The target is the DH domain of mouse Ras-specific guanine nucleotide-releasing factor 1: KRNQVVFSMLEAEAEYVQQLHILVNNFLRPLRMAASSKKPPITHDDVSSIFLNSETIMFLHQIFYQGLKARISSWPTLVLADLFDILLPMLNIYQEFVRNHQYSLQILAHCKQNRDFDKLLKQYEAKPDCEERTLETFLTYPMFQIPRYILTLHELLAHTPHEHVERNSLDYAKSKLEELSRIMHDE

The starting nanobody, numbered sequentially along its chain, is: QLQLVESGGGLVQAGGSMRLSCAASGSVTDLFSGWHRQAPGKQRELVAAIALGYTAYDDSVKGRFTISRDNTKNTVYLQMNSLKVEDTAVYYCARLLRSGRREYEYWGQGTQVTVSS

The two are predicted to dock like this:
């Protein structure tokens, strides 16, 4: 039961890492390059405002995924406490993303009024691995992932005895993610 | 007050190797550390990161660069092998460290790496 929750978490993490990889490599990095061109369709400031710290979020989740995968490979002794030490910095990194997400979407909408930018963006969105998803969709995935972690941790705690050595660490991780979710609701 | 001391860098021929170091003073818990680089005329980009012994790399450096941490020296390293002219940049160490229950982000001053053909 507890292990079923962890396997589900691994699958969800792989999916999210792929979504972040597309966000960074199909959009962020090519747009940074375009912003340095002779006739830039977008400024460096606008790129920074749209994408915020999404690159750091991607690297953090790549590391979290590797840690989760390694723990599952070490079955049947599955101890997760030190992995949630990786999750705690997520709250600081995610706070700026969450706080500024709506503004980032407003900046993106404004940039799309530039015909050259809009044309370029549609070219990036047309790549097959985007699977007909927009940049707005990829920018929003982190907002869905935070509630998903809270639900997963709730389920994991339901199968974790109160005297378990990891109980306090899992409770702490859940409370920090709930705090971040409240910020999202108040926006 | 905590300081990051970067070392290494300089001029190297293409195909060569170089190691950068980023030492943190003081007694803190290392949560997330990485190396960013900023090539001329470009924005700063994260290329390698480490936490709890797990690592992640940008595709452009994967297989050539290795990030590692020495817990006894509180130092993060970037070993750069098979260097290319495209790797020329100022490299910045960034570290997220915990003191008590608070997390703090610190940045190094930057280290020039120049790869000549």
């Amino acid at each position: 039961k507890r292990n079923q929750v962890v396997f589900s978490m691994l699958e969800a993490e792989a999916e999210y890492v792929q979504q972040l990889h597309i966000l960074v490599n199909n959009f962020l990095r090519p747009l940074r390059m375009a912003a340095s061109s002779k006739k830039p369709p977008i400024t460096h400031d606008d790129v920074s405002s749209i994408f915020l710290n999404s690159e750091t979020i991607m690297f953090l989740h790549q590391i979290f995924y590797q840690g989760l995968k390694a723990r599952i490979s070490s079955w049947p002794t599955l101890v997760l406490a030190d992995l949630f030490d990786i999750l705690l910095p997520m709250l600081n990194i995610y706070q700026e993303f969450v706080r500024n997400h709506q503004y980032s979407l407003q900046i993106l909408a404004h940039c799309k009024q530039n015909r050259d930018f809009d044309k370029l963006l549609k070219q990036y969105e047309a790549k097959p691995d985007c699977e007909e998803r927009t940049l707005e969709t990829f920018l929003t995935y982190p907002m869905f992932q935070i509630p998903r972690y809270i639900l997963t941790l709730h389920e994991l705690l339901a199968h974790t005895p109160h005297e378990h050595v990891e109980r306090n660490s899992l409770d702490y991780a859940k409370s920090k993610l709930e705090e971040l979710s409240r910020i999202m609701h108040d926006e | 007050q905590l300081q990051l001391v970067e070392s290494g860098g300089g001029l190297v021929q293409a195909g060569g190797s170089m190691r950068l170091s980023c030492a943190a003073s003081g007694s803190v818990t290392d949560l997330f550390s990485g190396w960013h680089r900023q090539a001329p005329g470009k924005q700063r980009e994260l290329v390698a990161a480490i936490a709890l012994g797990y690592t992640a790399y940008d595709d452009s450096v994967k297989g050539r660069f290795t990030i590692s941490r020495d817990n006894t020296k509180n130092t993060v390293y970037l070993q750069m092998n098979s260097l290319k002219v495209e790797d020329t940049a100022v490299y910045y160490c960034a570290r997220l460290l915990r003191s008590g229950r608070r997390e703090y982000e610190y940045w190094g001053q930057g280290t020039q790496v120049t790869v000549s053909s």

All structures and all effects of sequence changes described here come from computational prediction, not from measurement.

Problem: Does F32I+Y57L+D58E do anything to binding at all?

Solution: Yes, it is predicted to weaken it greatly. In the starting design, our template, CDR1 residue F32 rests on target L60 and I63. In CDR2, Y57 grazes the target and D58 forms a salt bridge with target R29. The variant cannot be placed reliably, so we cannot tell which change does the damage.

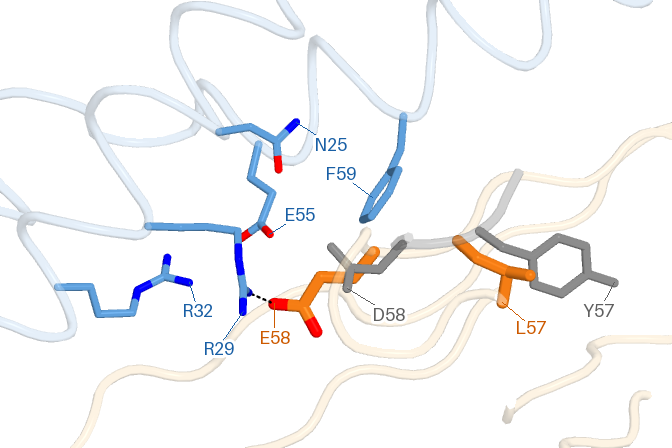
D58E and Y57L near target R29, E55 and F59, with old side chains gray, new ones orange and target residues blue. In every panel, a dashed line is a polar contact in that particular model; some don't hold up in repeat predictions, and the text doesn't count them.

Problem: Does I50V+R98I leave affinity intact?

Solution: No, predicted affinity drops. CDR2 position 50 brushes target I63 either way. In CDR3, R98 only skims target D85, whereas isoleucine lies against target P89 and N92. The added packing does not explain the loss, though removing a positive charge near an aspartate might.

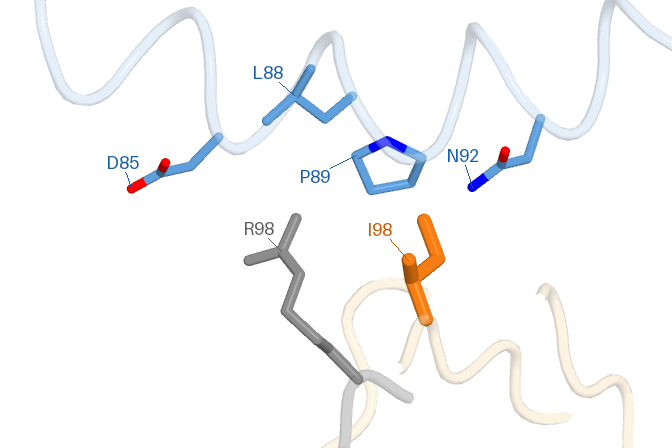
R98I beside target D85, P89 and N92.

Problem: What verdict would you give Y54Q+T55Q+L96V?

Solution: Unfavourable; modelled binding goes down. The template's Y54 covers target Q66, G67 and A70 and hydrogen-bonds to R71. Binder T55 bonds through its backbone to target Q66, and L96 meets target P89. The new contacts are uncertain, but losing an aromatic ring and shortening a leucine plausibly costs packing.

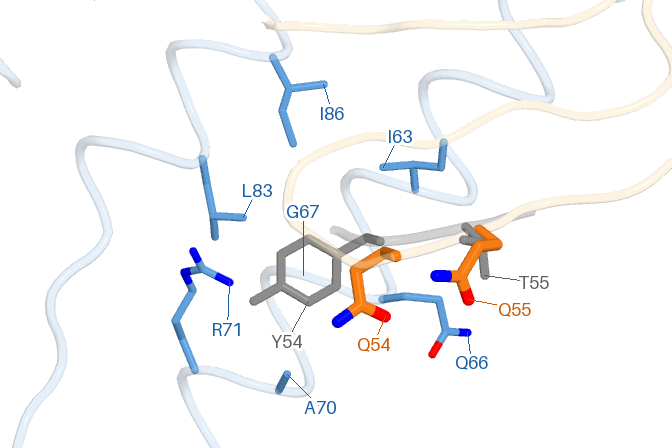
Y54Q and T55Q with target Q66, G67, A70 and R71.

Problem: Does the A51G+A56T+S99E variant hold the target more tightly?

Solution: Seemingly not; its predicted grip loosens sharply, with no dependable pose. In CDR2, A51 nestles against target I63 and I86, and A56 against target F59, Q62 and I63, while S99 in CDR3 has no stable partner. Glycine may leave a gap, and threonine may crowd a close fit.

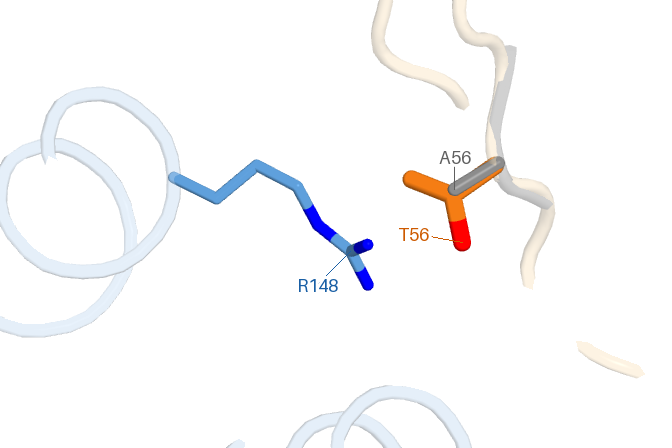
A56T and target R148, with the old binder laid onto the new pose.

Problem: Does A49W+T55W+Y57M+E103Y affect binding at all?

Solution: Yes, computed binding is much weaker, and the binder's placement becomes uncertain. Of the original side chains, A49 sits against target F59, Y57 hardly reaches the target and E103 makes no lasting contact. Tryptophan may be too large at 49 or 55, but neither is tested alone.

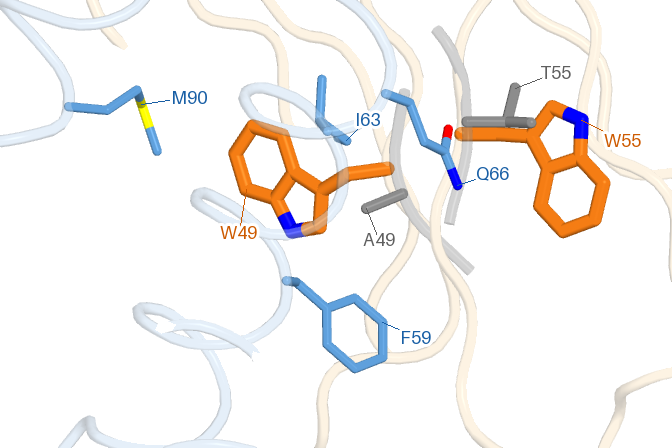
A49W and T55W among target F59, I63, Q66 and M90.

Problem: Does affinity survive A56V+D58F+R98H+R101V?

Solution: No, predicted affinity falls steeply, and no trustworthy complex emerges. The two CDR3 arginines have little contact to lose, so suspicion falls on CDR2. Phenylalanine cannot replace the salt bridge from binder D58 to target R29, and valine adds bulk where A56 meets the target.

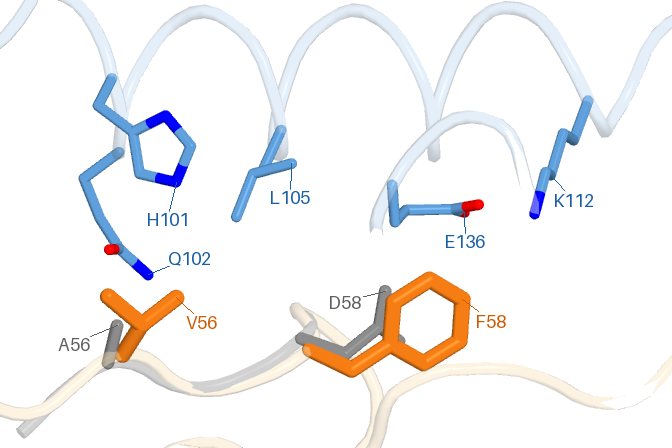
A56V and D58F with target H101, Q102 and L105, the old binder superimposed on the new pose.

Problem: What is your verdict on T55S+L96F+E103I?

Solution: Favourable; predicted binding goes up greatly, and this becomes the template. Where L96 touched target P89, F96 reaches target M90 and I93. I103 now covers that proline, which the glutamate never steadily contacted, and S55 keeps the backbone hydrogen bond to target Q66. Fuller coverage of a hydrophobic patch by CDR3 is a likely reason, although the three changes share the credit.

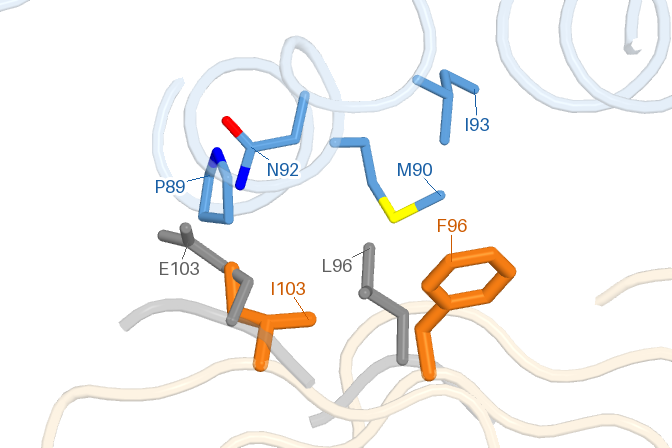
L96F and E103I beside target P89, M90 and I93.

Problem: Does L31W+L52R+D58E give a tighter hold?

Solution: Seemingly not; the modelled grip loosens. W31 in CDR1 keeps leucine's contact with target P89 and adds L60, M90 and I93, plus hydrogen bonds to the target backbone. R52 stays on target I86 and gains a salt bridge to D85, while E58 still pairs with target R29. Binder F32, however, loses target T56 and M90, so tryptophan may be competing with its neighbour.

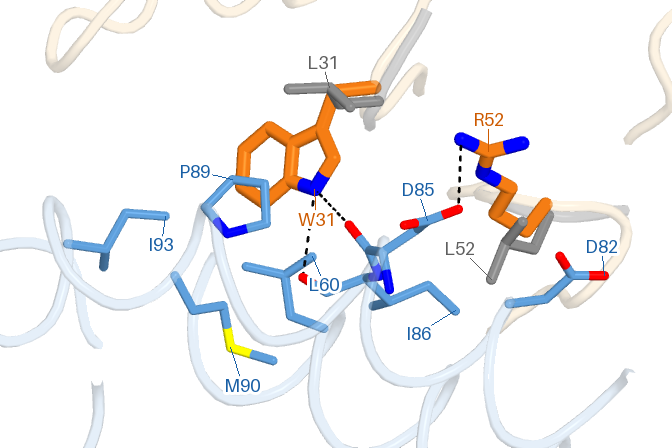
L31W and L52R with target L60, D85, I86, P89 and M90.

Problem: Does F32Y+A51W+S55V+Y57W make any difference to binding?

Solution: Yes, it is predicted to weaken it severely. The template's F32 lies among target T56, F59, L60, I63 and M90, and its A51 against target I63 and I86. This largely nonpolar surface may accept neither a hydroxyl nor a bulky indole, though without a reliable pose that remains conjecture.

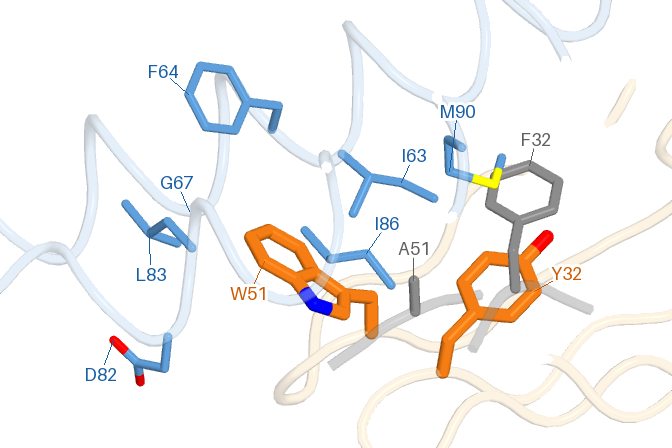
A51W and F32Y near target I63, F64, I86 and M90.

Problem: Does T29I+L52R preserve affinity?

Solution: No, computed affinity drops. CDR1 position 29 has no steady partner before or after. R52 again adds a salt bridge with target D85, but framework E45 loses its own with target R32, and binder F32 trades target M90 for I93. A new charge pair does not guarantee a net gain.

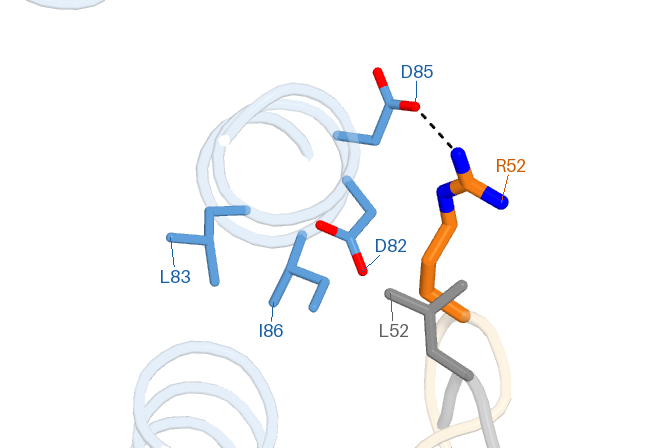
L52R beside target D82, D85 and I86.

Problem: How would you judge S55T+I103Y?

Solution: Unfavourable; expected binding goes far down. Position 55 keeps its backbone bond to target Q66, and 103 stays on target P89, so these contacts explain little. Farther away, binder F32 loses target T56 and framework L46 loses a backbone bond to target R29, suggesting a shift in how the binder sits.

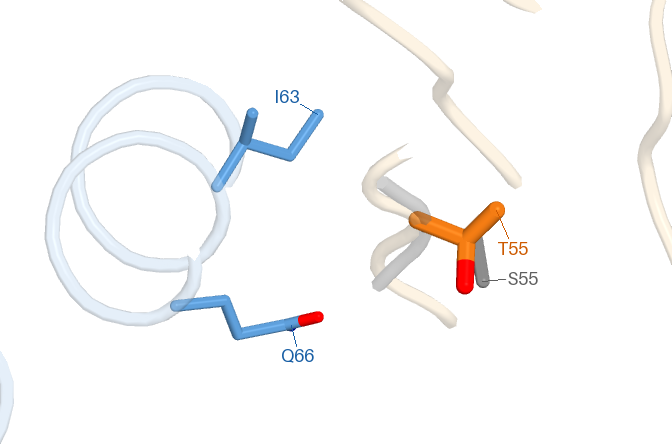
S55T with target I63 and Q66.

Problem: Does the A49M+A51Y+A56F variant hold on more tightly?

Solution: Seemingly not; its predicted grip is far looser, and its position is unresolved. Together these CDR2 alanines lie against target F59, Q62, I63 and I86. Their small size probably lets the binder approach the helices closely, which enlarging all three would prevent.

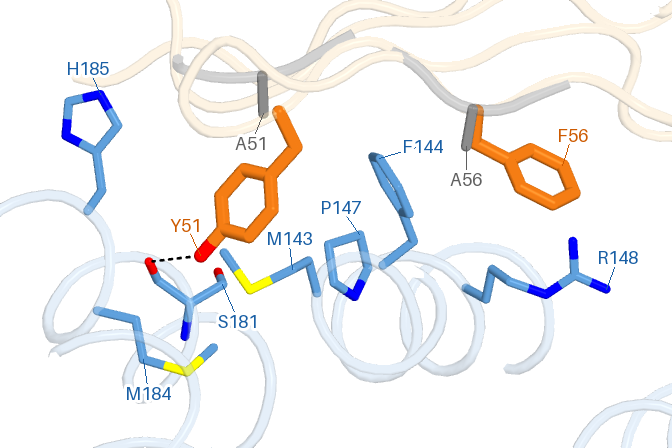
A51Y and A56F with target M143, F144 and R148, the old binder overlaid on the new pose.

Problem: Does V28F+L97V+S99E do anything to binding?

Solution: Yes, modelled binding weakens drastically, with no credible pose. None of these CDR1 and CDR3 residues steadily touches the target in the template, so contacts offer no explanation. An effect on loop shape is possible.

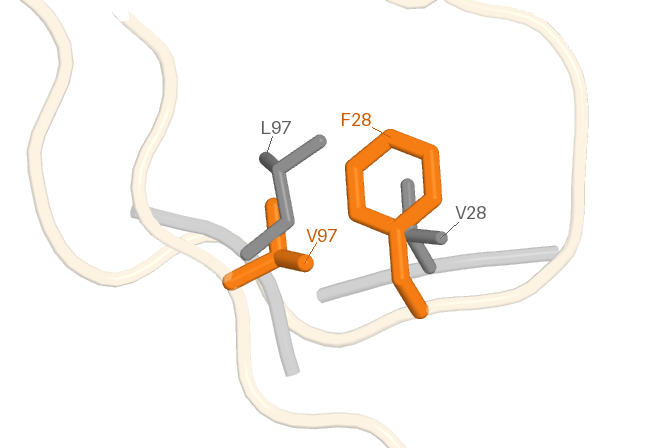
V28F and L97V, with the old binder laid onto the new pose and no target residue close enough to draw.

Problem: Is affinity intact after S55A+A56T+F96L+R98L?

Solution: No, predicted affinity plunges, and the new contacts cannot be trusted. The variant gives up the F96 ring that meets target M90 and I93, and puts a branched side chain where A56 meets target F59, Q62 and I63. Either could hurt, but neither is isolated.

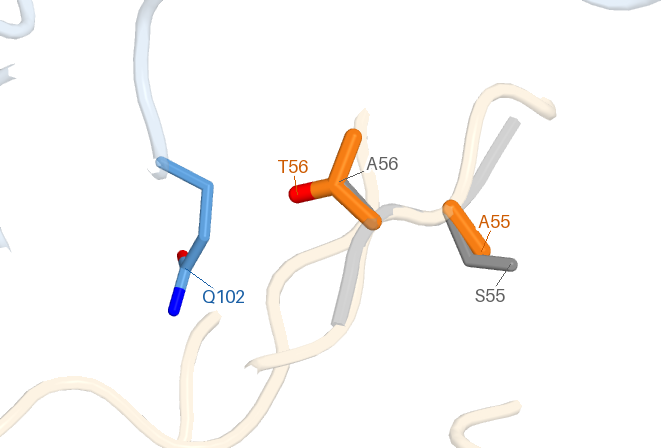
A56T and S55A with target Q102, the old binder superimposed on the new pose.

Problem: What verdict does L52R+G53E+S55A+F96H deserve?

Solution: Neutral; computed binding is about flat, and the template stays. R52 retains target I86 and forms a salt bridge with D82, while E53 grazes target R71. A55 keeps the backbone bond to target Q66, and H96 touches target P89 and I93 instead of M90 and I93. Gains and losses may be cancelling.

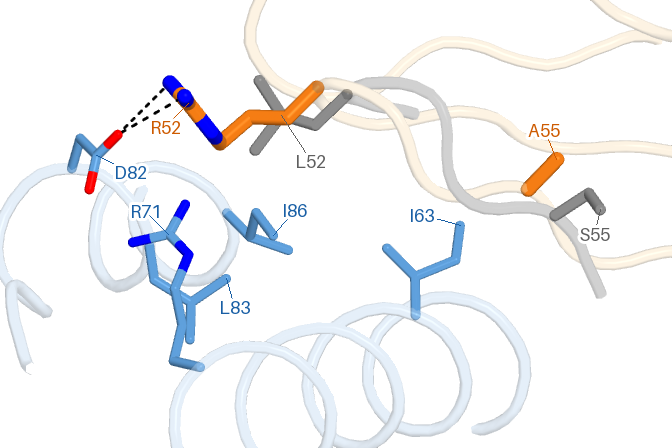
L52R and S55A near target I63, R71, D82 and I86.

Problem: Does L52R+G53E alone tighten the hold?

Solution: Seemingly yes; predicted binding improves, and this becomes the template. Leucine contacted only target I86; arginine adds a salt bridge to target D82 and a hydrogen bond to its backbone. E53, lightly touching target R71, may offset the repulsion between that residue and binder R52. The gain comes despite binder Y54 losing its bond to target R71, and it implies that S55A+F96H held back the previous trial.

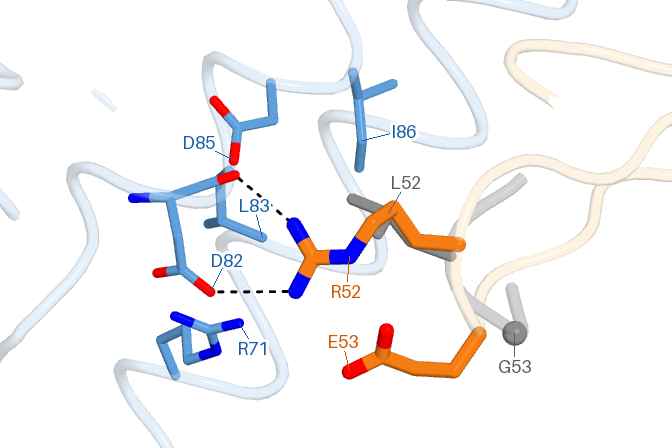
L52R and G53E beside target R71, D82 and I86.

Problem: Does F32V+R52K+Y54W+D58F alter binding at all?

Solution: Yes, it is expected to weaken it greatly, and no reliable pose remains. Four sets of contacts are at stake: F32 in its hydrophobic cluster, R52 with target D82, Y54 on target Q66, G67, L83 and I86, and D58 with target R29. Shrinking the first and removing the charge of the last are plausible costs.

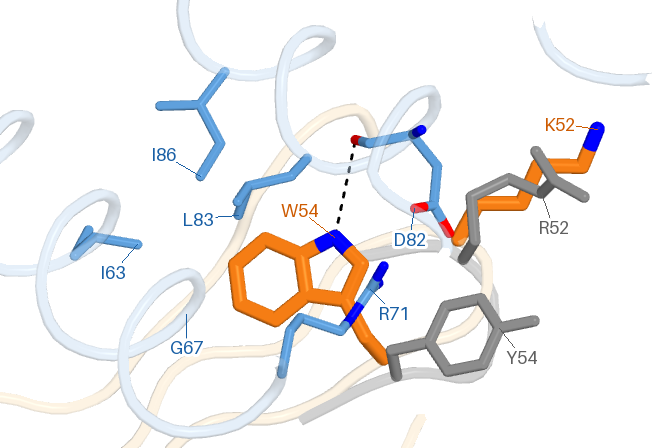
Y54W and R52K with target G67, R71, D82 and I86, the old binder overlaid on the new pose.

Problem: Does V28G+S99L+R101S+R102G leave affinity intact?

Solution: Yes, predicted affinity is about the same, and the template is kept. These loop positions make no persistent contact in either form. In the framework, K42 gains target M33 while E45 loses its salt bridge to target R32, among shifts that appear to balance.

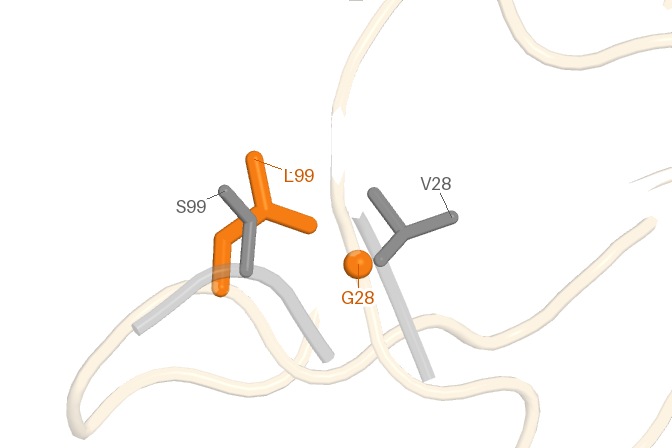
V28G and S99L, with no target residue near enough to draw.

Problem: What verdict would you give V28G+L97V+S99L+R102G?

Solution: Favourable; modelled binding goes up slightly, and this becomes the template. Unlike the previous trial, it keeps R101 and shortens L97. None of the four positions steadily touches the target before or after, so contacts do not explain the small gain.

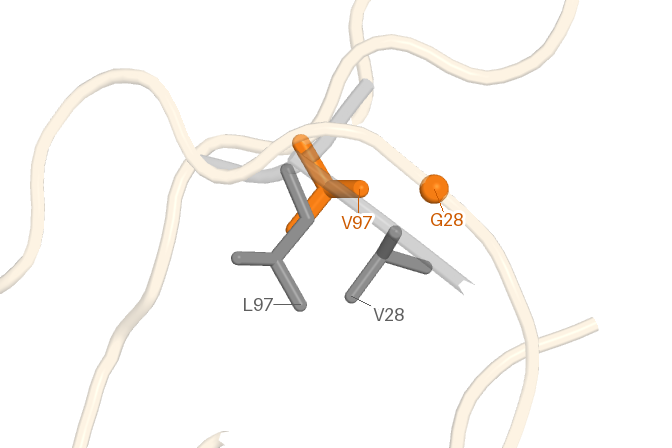
V28G and L97V, with no target residue within drawing range.

This template is the best design overall, predicted to bind far better than the start and with a confidently modelled interface. It carries T55S+L96F+E103I, L52R+G53E and V28G+L97V+S99L+R102G.

Its sequence is: QLQLVESGGGLVQAGGSMRLSCAASGSGTDLFSGWHRQAPGKQRELVAAIAREYSAYDDSVKGRFTISRDNTKNTVYLQMNSLKVEDTAVYYCARFVRLGRGIYEYWGQGTQVTVSS

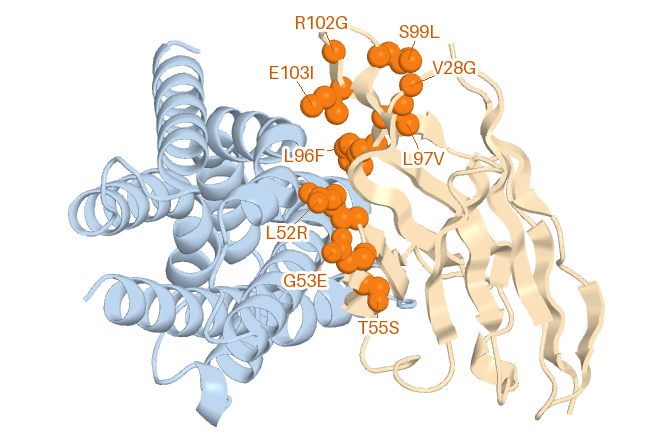
The final complex, with the target pale blue, the binder pale orange and side chains that differ from the start as orange spheres.

What, then, does this target want? The predictions favour hydrophobic coverage of its helices: binder F32 among target T56, F59, L60, I63 and M90, binder F96 on target M90 and I93, and aliphatic L31 and I103 on target P89. The binder's aromatic Y54 covers target Q66, G67, L83 and I86, while framework L46 lies on target E55 and F59.

Around this core they favour complementary charges, with binder D58 facing target R29 and binder R52 facing target D82. That arginine pairs with D82, and features in a gain, only when binder E53 accompanies it.

The predictions argue for keeping alanine at binder positions 49, 51 and 56, and against adding bulk there, replacing F32 or Y54, or removing the charge at 58. These cautions come from combined changes, so each is an inference. Extra contacts alone are a poor guide, because several variants that gain them lose others elsewhere and are predicted to bind less well.